# Nanobody mutants against SprT-like protease

The target was SprT-like protease, possibly a single domain of it: MDLFTAERNAKLLMAAHGLTEKGWRFEWDNAARRFGQCRYGTKTISMSRQLTMQRSPESVRNTMLHEIAHALVGHAAGHGRIWQAKAISIGCDGKRCSDDKVEVAYKYVAKCPSGHISKKYLRKPRASARPRSCGTCSPVYNPKYAIRVVAI

The starting nanobody, numbered sequentially along its chain: QVQLQESGGGLEQPGGSLRLSCATSGVIFSLNAMGWYRQAPGKQRELVATFLNARVTDYADFVEGRFTISRDNAKNTVYLQMNGLRPEDTAVYYCHALRVSRSWASLEDYWGQGTQVTVSS

Modelled complex:
């Protein structure tokens, strides 16, 4: 979904539910796996910029209403019955998680000299004091096949 | 069906003023949002100013206090008062309205045909 239209729709829905008048704001975030977030301490509803670009208008609307329902019913309700009843009443599907499949934008990979990938990361991992080697290249530790983390 | 008619565009000098009007065929308070967007040649359409509801407005940062959105519910009309006009304000200005069902399941955008605003350099 286009980010301009998504931001406009989020602001309109928040205003329609009285949140803007209560000091609630909309923001973009950089989450790679979380579609939306409701932060009570800062009165902020946010959505992932990168994930929103991969989603349909209907799925983005459902995430907006999910977070609006959290803001309306308060932190203590979590995903309980009070939250679910509010979410359904305002047009959300009332599910805790989206059924959408999106590509996770990993930024780092752990790979051996032969190119075998053993792990992917969203953030640069802490350097390990213990060396590892590729199990695909050798079933026992072999420094010839040492695993390194590289940016992608 | 909601129809929108813009008027009040034209040619102006830098620092000049224009007042845009948008008449609607529907009752204005039955619309969830109403406002103004603009599009310059080769650029994307962008927000200028909008009512998000009866009491809340949103202005683009580039407006810098120069433009004021207002409405007359009895006339079903929204206005944009444009002061301190600059050459970069040259664009087609579109009236926009939004109707949302109680469940947000039906979101209906309405656009006018646009009115040209030209500010000489």
């Amino acid at each position: 979904m286009d980010l301009f239209t998504a931001e406009r729709n989020a602001k309109l829905l928040m205003a329609a539910h009285g949140l803007t008048e209560k000091g609630w704001r909309f923001e973009w975030d950089n989450a790679a796996r979380r579609f939306g977030q409701c932060r009570y301490g800062t009165k902020t509803i946010s959505m992932s910029r990168q994930l929103t670009m991969q989603r349909s208008p209907e799925s983005v609307r459902n995430t907006m209403l999910h977070e609006i329902a959290h803001a309306l019913v308060g932190h203590a309700a979590g995903h309980g019955r009070i939250w679910q009843a509010k979410a359904i009443s305002i047009g959300c599907d009332g599910k805790r998680c989206s059924d959408d499949k999106v590509e996770v934008a990993y930024k780092y990979v752990a790979k051996c000299p032969s190119g075998h990938i053993s792990k992917k990361y969203l953030r640069k991992p802490r350097a390990s004091a213990r060396p590892r080697s590729c199990g695909t290249c050798s079933p026992v530790y072999n420094p010839k096949y040492a695993i390194r983390v590289v940016a992608i | 069906q909601v129809q929108l008619q813009e008027s009040g565009g034209g040619l102006e000098q830098p620092g000049g003023s224009l007042r845009l009007s948008c008449a609607t065929s529907g009752v204005i308070f039955s619309l969830n949002a109403m406002g103004w967007y603009r599009q310059a040649p080769g650029k994307q359409r962008e927000l200028v100013a909008t009512f998000l509801n009866a009491r809340v407005t949103d202005y683009a940062d580039f407006v810098e206090g120069r433009f004021t959105i207002s409405r007359d519910n009895a006339k079903n009309t929204v206005y944009l008062q444009m002061n301190g006009l600059r050459p970069e304000d040259t664009a087609v200005y579109y009236c926009h309205a939004l109707r949302v069902s109680r469940s947000w399941a039906s979101l209906e955008d309405y656009w006018g045909q646009g009115t040209q605003v030209t500010v000489s350099s």

All structures were predicted, and each effect described here rests on a computed assessment of the interface rather than a measurement.

## Val56Ile

Val56, in the binder's CDR2, rested against the target's loop residues Thr20 and Glu21. The isoleucine mutant underperformed the starting design in silico and could not be placed reliably on the target. Isoleucine keeps valine's branching and adds one carbon, so there may be little spare room beside this loop.

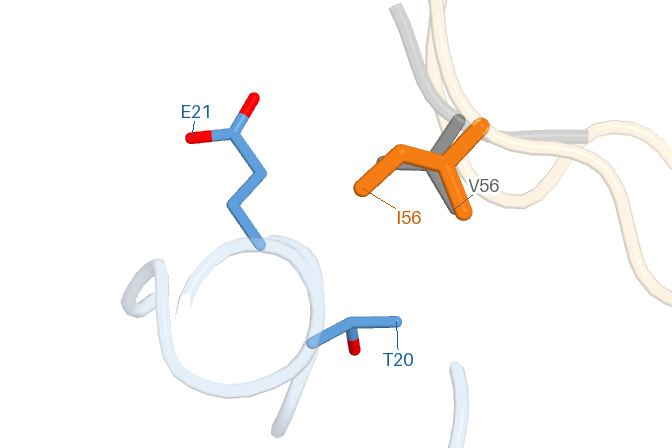
Val56Ile beside target Thr20 and Glu21, with the old side chain in gray, the new one in orange and target residues in blue. Each close-up shows one of several predicted models, with close polar atoms joined by dashes; the text counts only contacts that most of the models share.

## Leu52Phe/Asp58Gln

In CDR2, Leu52 lay against the target's helical Leu12 and Ala15, while Asp58 formed a salt bridge with target Lys11. This mutant underperformed the current lead, still the starting design, by a wide margin. Its binding mode was uncertain. Glutamine lacks the charge that complemented Lys11, and a rigid ring might crowd the helix, but the effects could not be separated.

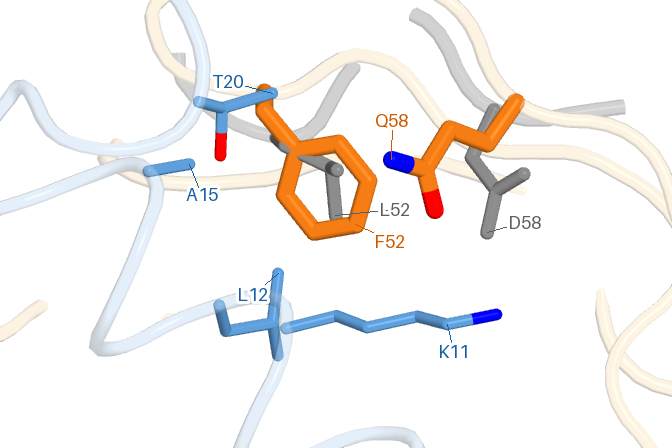
Leu52Phe/Asp58Gln near target Lys11, Leu12, Ala15 and Thr20.

## Asp109Tyr

Asp109 in CDR3 made a salt bridge with Arg8 on the target helix. With tyrosine there, the nanobody underperformed in silico, and no dependable complex emerged. A neutral aromatic side chain cannot supply a countercharge to arginine, which probably explains the decline.

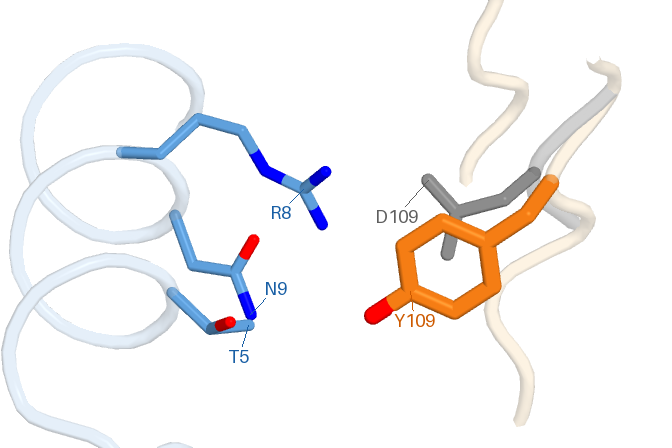
Asp109Tyr, overlaid on the earlier design's pose, near target Thr5, Arg8 and Asn9.

## Ser103Gln/Trp104Val

Ser103 of CDR3 only grazed target Ile90 and Gly91, and its neighbour Trp104 leaned on target Leu13. The double replacement underperformed the current lead, leaving its position on the target unresolved. Valine may have been too short to maintain the hydrophobic contact, although the longer side chain at 103 could also have contributed.

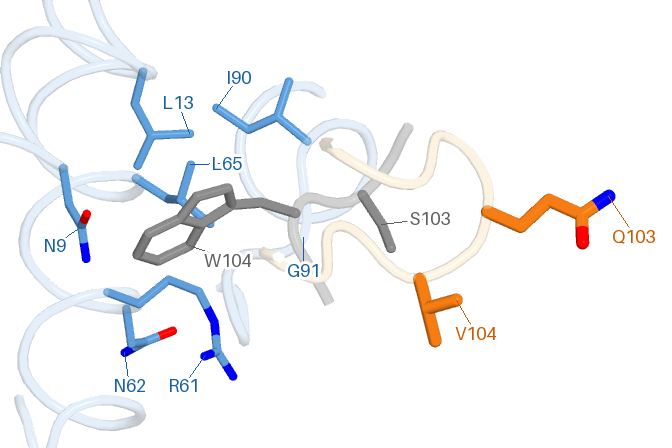
Ser103Gln/Trp104Val, superposed on the earlier design's pose, with target residues including Leu13, Ile90 and Gly91.

## Leu31Lys/Leu52Pro/Leu98Ala

Leu31 in CDR1 had no lasting contact with the target. Leu52 touched target Leu12 and Ala15, and Leu98 in CDR3 also met Leu12. In silico this mutant roughly matched the current lead, which was retained.

The nanobody shifted on the target. Lys31 stayed unengaged, Pro52 touched Ala15, and Ala98 just brushed Leu12. Binder Asn53 lost its hydrogen bond to the Ala15 backbone, and the bridge from Asp58 to target Lys11 disappeared. In exchange, framework Arg45 reached target Phe4, and CDR3 Arg102 formed hydrogen bonds with target Ala16 and His17. These gains plausibly offset the losses in CDR2.

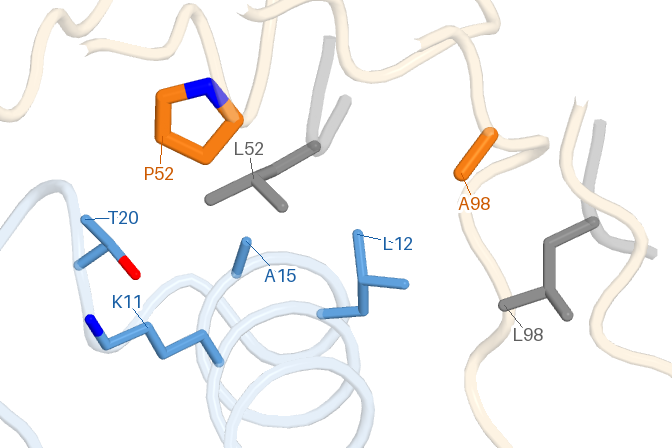
Leu52Pro and Leu98Ala near target Lys11, Leu12, Ala15 and Thr20.

## Arg55Gly/Leu98Thr/Leu107Val

Arg55 in CDR2 was paired with target Glu21, while CDR3 residues Leu98 and Leu107 sat against target Leu12 and Asn9, respectively. The mutant underperformed in silico and yielded no trustworthy arrangement. Glycine removed the charge needed for the salt bridge, and both leucines became shorter. Any of these changes could have been responsible.

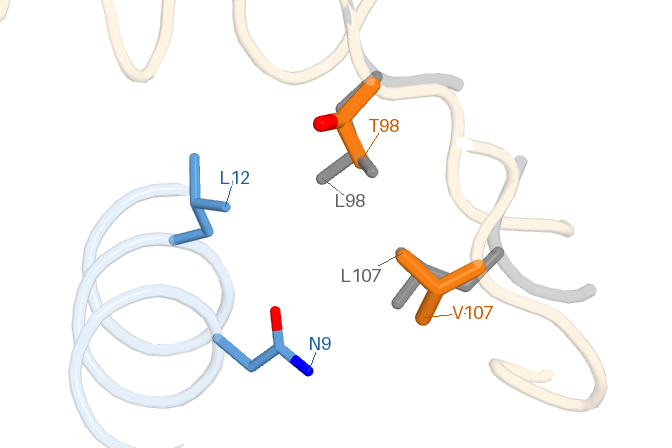
Leu98Thr and Leu107Val, laid over the earlier design's pose, beside target Asn9 and Leu12.

## Leu52Glu/Asp58Ser/Leu107Val

These replacements affected Leu52 against target Leu12 and Ala15, Asp58 opposite target Lys11, and Leu107 beside target Asn9. Together they underperformed the current lead severely, with no well-defined complex. Glutamate would bring a charge to a nonpolar patch, while serine would leave Lys11 without its acidic partner. Both large declines so far had altered positions 52 and 58 together, hinting that this part of CDR2 was sensitive.

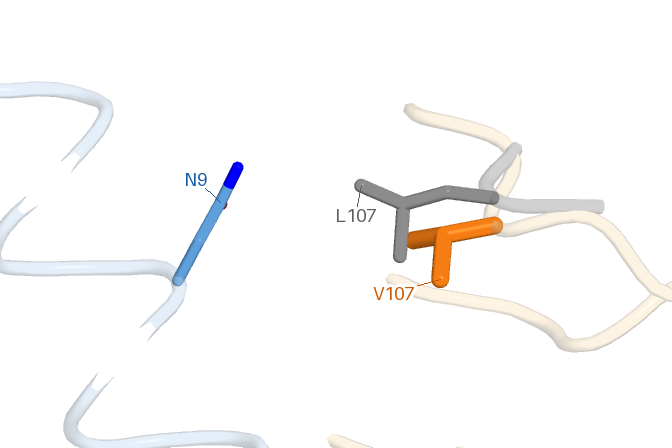
Leu107Val next to target Asn9, overlaid on the earlier design's pose.

## Arg55Asp/Leu98Tyr/Ser103Asn

Arg55 had bridged to target Glu21, Leu98 had contacted target Leu12, and Ser103 had skimmed target Ile90 and Gly91. This combination underperformed in silico, and its docking remained doubtful. Aspartate at 55 might turn attraction to Glu21 into repulsion, and tyrosine might be too bulky beside Leu12. Neither replacement was tested alone.

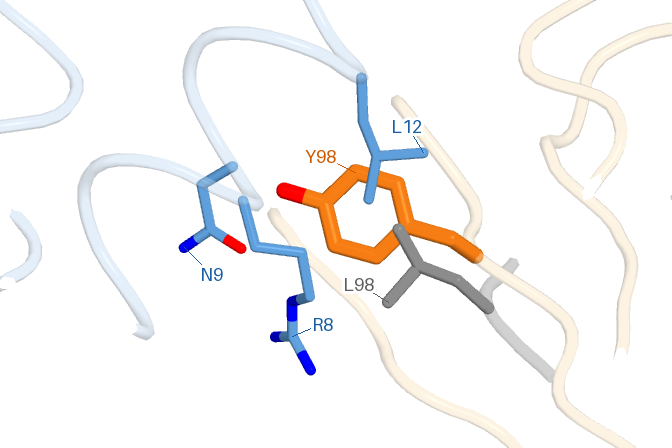
Leu98Tyr near target Arg8, Asn9 and Leu12.

## Val56Arg/Trp104Ser

Val56 sat against target Thr20 and Glu21, and Trp104 against target Leu13. The current lead outperformed this mutant, for which no reliable geometry was obtained. Although arginine could in principle pair with Glu21, it is much larger than valine, and even isoleucine had been unfavorable there. Serine also offers Leu13 very little nonpolar surface, so either site could account for the result.

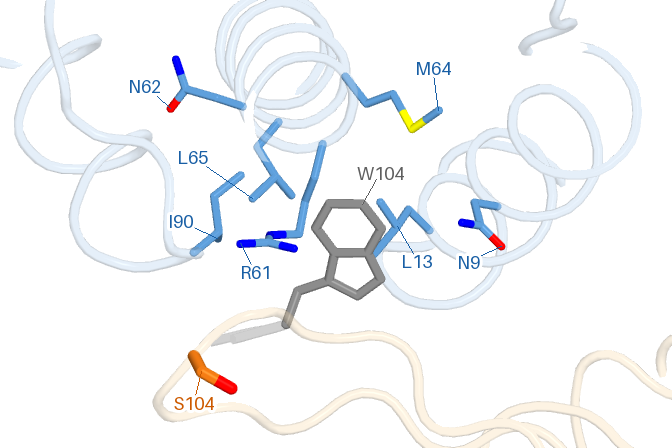
Trp104Ser, superposed on the earlier design's pose, among target residues including Asn9, Leu13, Leu65 and Ile90.

## Ser103Thr

Ser103 made only glancing contact with target Ile90 and Gly91. Threonine performed about level with the current lead in silico and was not carried forward. The new residue had no persistent target contact, suggesting that the serine's light touch had contributed little.

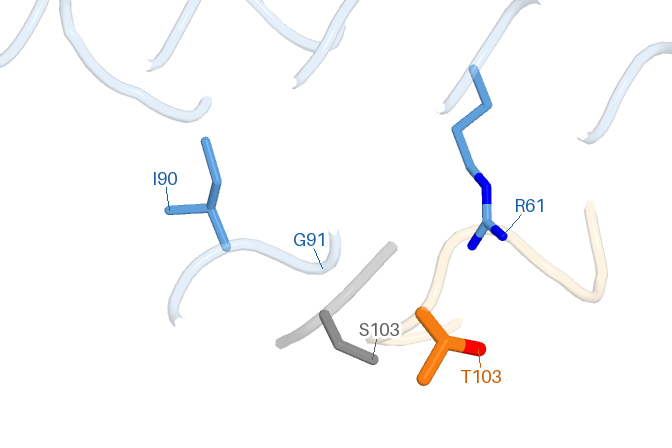
Ser103Thr near target Arg61, Ile90 and Gly91.

## Leu52Pro/Leu98Ala/Ala105Asp

Leu52 and Leu98 both touched target Leu12, with Leu52 also reaching Ala15, whereas Ala105 in CDR3 had no regular partner. The mutant underperformed in silico and did not settle into a credible complex. The same replacements at 52 and 98 had been tolerated alongside Lys31, so their effect may depend on the surrounding sequence. Asp105 could not be singled out as the cause.

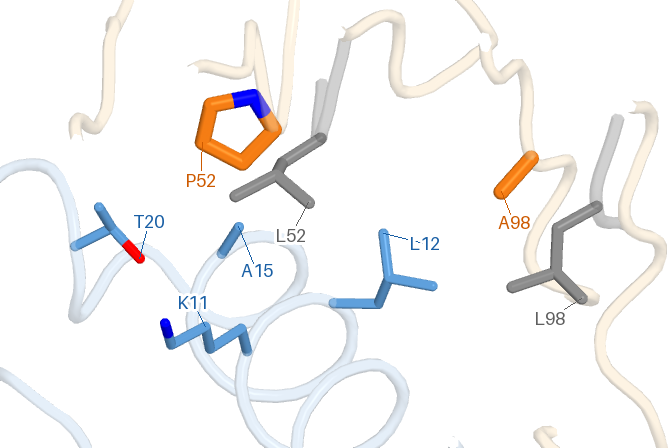
Leu52Pro and Leu98Ala with target Lys11, Leu12, Ala15 and Thr20.

## Leu52Glu/Trp104Phe

Leu52 covered target Leu12 and Ala15, and Trp104 met the adjacent Leu13. Replacing both gave a mutant that underperformed the current lead and had an uncertain orientation. Phenylalanine preserves aromatic character, making a charged glutamate on the nonpolar patch the more obvious chemical mismatch, though its effect was not isolated.

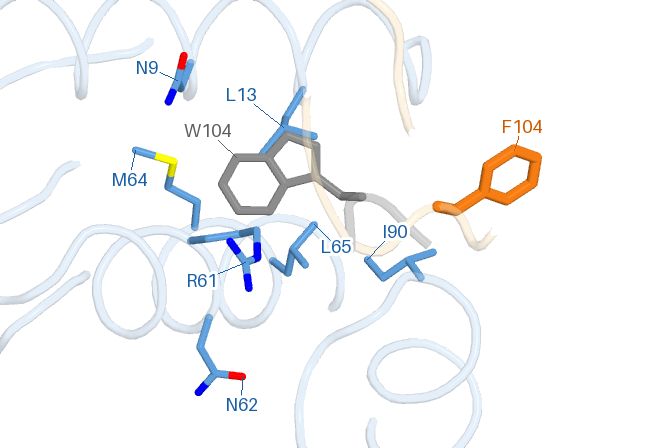
Trp104Phe, laid over the earlier design's pose, with target residues including Asn9, Leu13, Arg61 and Ile90.

## Arg55Ser/His96Glu/Trp104Ile

Arg55 formed the salt bridge to target Glu21, His96 in CDR3 lightly touched target Arg8, and Trp104 contacted target Leu13. In silico the triple mutant underperformed, and its contacts could not be assigned with confidence. An acid near Arg8 was evidently not enough to rescue the combination. As with glycine and aspartate at 55, losing the positive charge opposite Glu21 was a plausible cost.

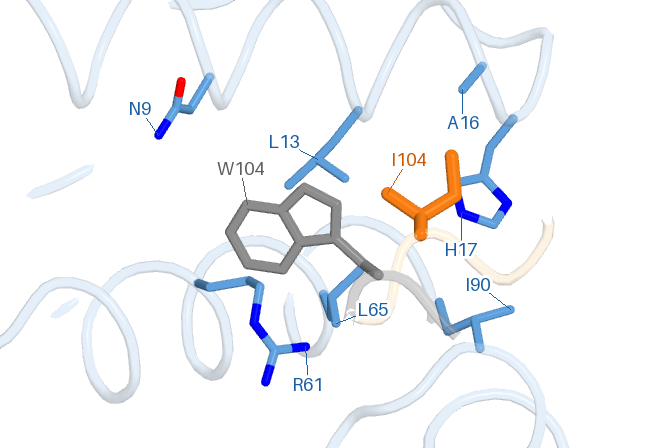
Trp104Ile among target residues including Leu13, Ala16, His17 and Ile90.

## Leu52Trp/Asn53Ile/Asp109Pro

Leu52 lay on target Leu12 and Ala15, Asn53 hydrogen-bonded to the Ala15 backbone, and Asp109 paired with target Arg8. This mutant underperformed the current lead, with no convincing placement. Isoleucine has no side-chain hydrogen-bond donor, proline has no charge, and tryptophan needs much more space than leucine. Each offered a possible explanation.

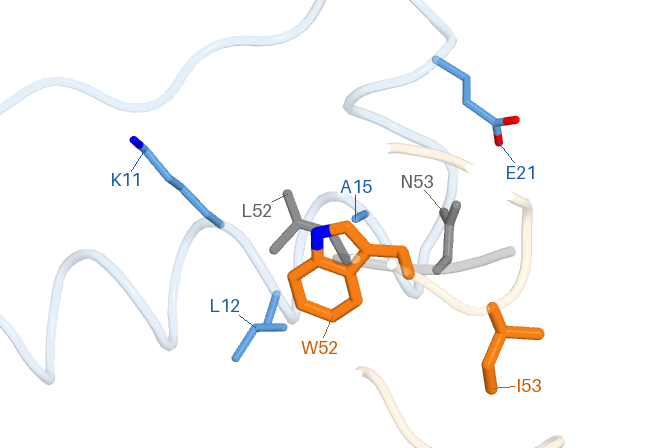
Leu52Trp and Asn53Ile, overlaid on the earlier design's pose, near target Lys11, Leu12, Ala15 and Glu21.

## Leu52Pro

Here Leu52, which contacted target Leu12 and Ala15, was the only residue replaced. The mutant underperformed sharply in silico, and its binding mode was unresolved. Proline shortens the hydrophobic reach and restricts the backbone, which may have disturbed CDR2. Both earlier Pro52 mutants had fared less badly and both carried Ala98, so accompanying replacements apparently could compensate, in one case with a shifted pose.

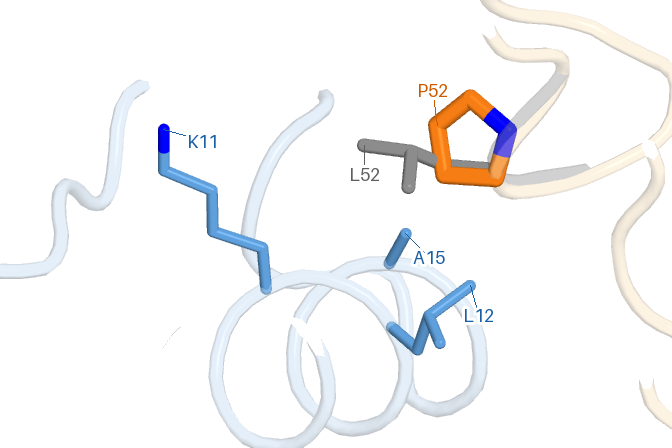
Leu52Pro, superposed on the earlier design's pose, beside target Lys11, Leu12 and Ala15.

## Leu98Ala/Val100Ile/Ala105Asp

Of these CDR3 residues, Leu98 touched target Leu12, while Val100 and Ala105 had no consistent contacts. The mutant outperformed the starting design in silico and became the current lead.

Ala98 now only brushed Leu12, but Ile100 settled against target Leu12 and Leu13, and Asp105 made light contact with target Arg61. Binder Leu52 exchanged its Leu12 contact for one with Lys11, and framework Trp111 reached target Phe4. Shrinking position 98 while enlarging 100 may have fitted CDR3 more closely to the helix. Ala98 and Asp105 had underperformed alongside Pro52, so keeping Leu52, adding Ile100, or both could have made the difference.

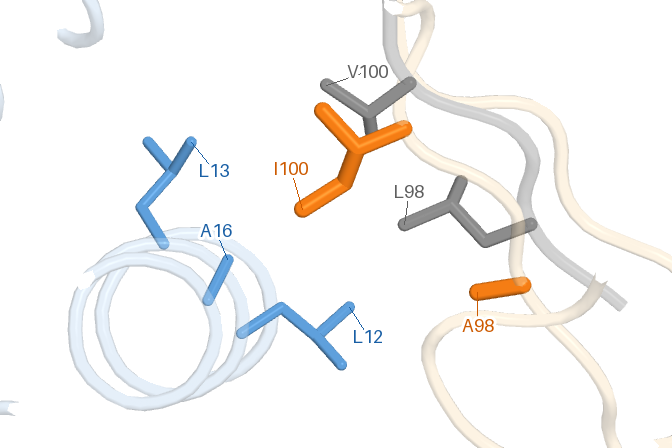
Leu98Ala and Val100Ile near target Leu12, Leu13 and Ala16.

## Leu31Arg/Trp104Leu

In the new lead, Leu31 still had no stable target contact. Trp104 now lay against target Ala16, His17 and Ile90, with its backbone hydrogen-bonded to target Arg61. The double mutant outperformed the current lead in silico, and both replacements were carried forward.

Arg31 remained unengaged, while Leu104 nestled against target Asn9 and Leu13. Binder Arg102 gained hydrogen bonds to the Ala16 backbone and to His17, although binder Ala33 lost Leu12 and Ile100 lost both Leu12 and Leu13. Removing the large ring may have let Arg102 approach the end of the helix. However, similar bonds had appeared in the Lys31 mutant, which kept Trp104, so position 31 might have contributed indirectly. Earlier replacements of Trp104 had underperformed, but all came with other changes and on a different CDR3.

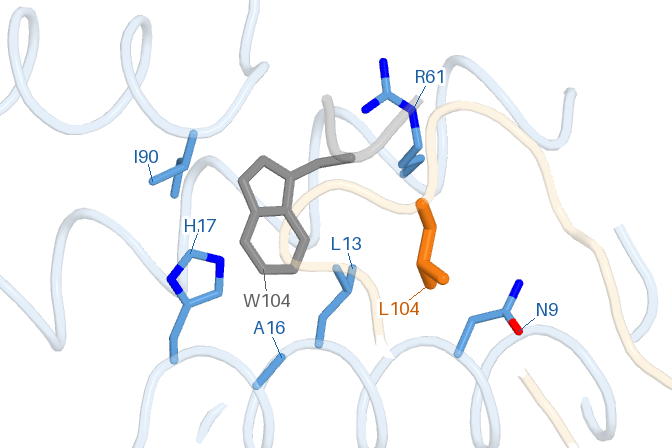
Trp104Leu with target Asn9, Leu13, Ala16, His17, Arg61 and Ile90.

## Ile28Thr

Ile28 in CDR1 made no sustained contact with the target. The threonine mutant outperformed the current lead in silico and took its place. Thr28 did not engage the target either, so direct contacts did not explain the gain.

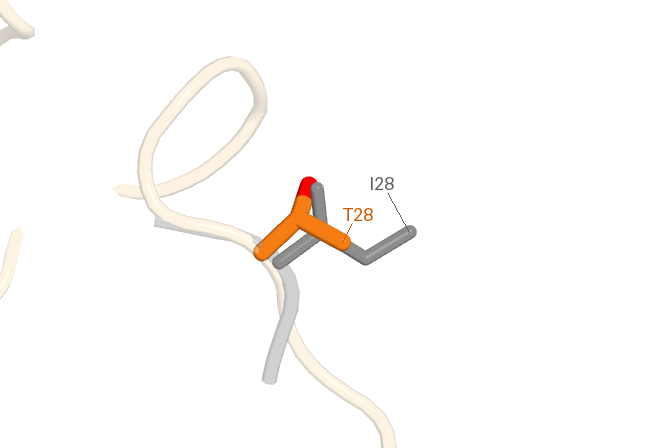
Ile28Thr, with no target residue close enough to be drawn.

## The resulting design

The best design overall carried Ile28Thr/Leu31Arg/Leu98Ala/Val100Ile/Trp104Leu/Ala105Asp: QVQLQESGGGLEQPGGSLRLSCATSGVTFSRNAMGWYRQAPGKQRELVATFLNARVTDYADFVEGRFTISRDNAKNTVYLQMNGLRPEDTAVYYCHAARISRSLDSLEDYWGQGTQVTVSS

It outperformed the starting nanobody by a large margin in silico, although its predicted interface was only moderately certain.

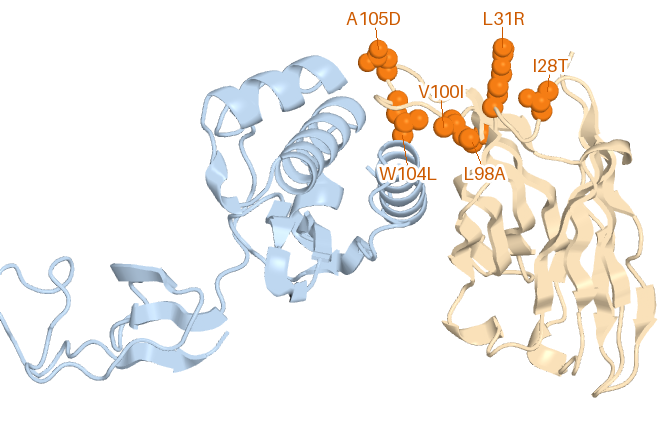
The whole final complex, with the target in pale blue, the binder in pale orange and side chains that differ from the start as orange spheres.

## What the predictions favor for this target

The predictions favored a binder that followed the target's N-terminal helix into the next loop and complemented its charges. Acidic Asp109 and Asp58 paired with target Arg8 and Lys11, and basic Arg55 paired with target Glu21. Every mutant that replaced one of these binder residues underperformed, although only Asp109 was tested alone.

Around those pairs, the models favored moderately sized hydrophobic side chains: Leu52 against target Lys11 and Ala15, compact Val56 against Thr20 and Glu21, and Leu104 against Asn9 and Leu13. The framework aromatics Tyr37 and Trp111 covered target Phe4, while Tyr37 and His96 flanked Arg8. Hydrogen bonds ran from Asn53 to the target's Ala15 backbone, from Arg102 to Ala16 and His17, and from the Ser103 backbone to Arg61, suggesting that 53 and 102 suit side chains able to donate such bonds.

The predictions argued against removing the paired charges, enlarging Val56, or introducing proline alone at 52. Acidic and aromatic residues at 52 also fared poorly, always in combinations. The favored route kept CDR2 intact and adjusted CDR3 and CDR1, with Ala98, Ile100 and Asp105 supported only as a set, and Arg31 and Leu104 only as a pair.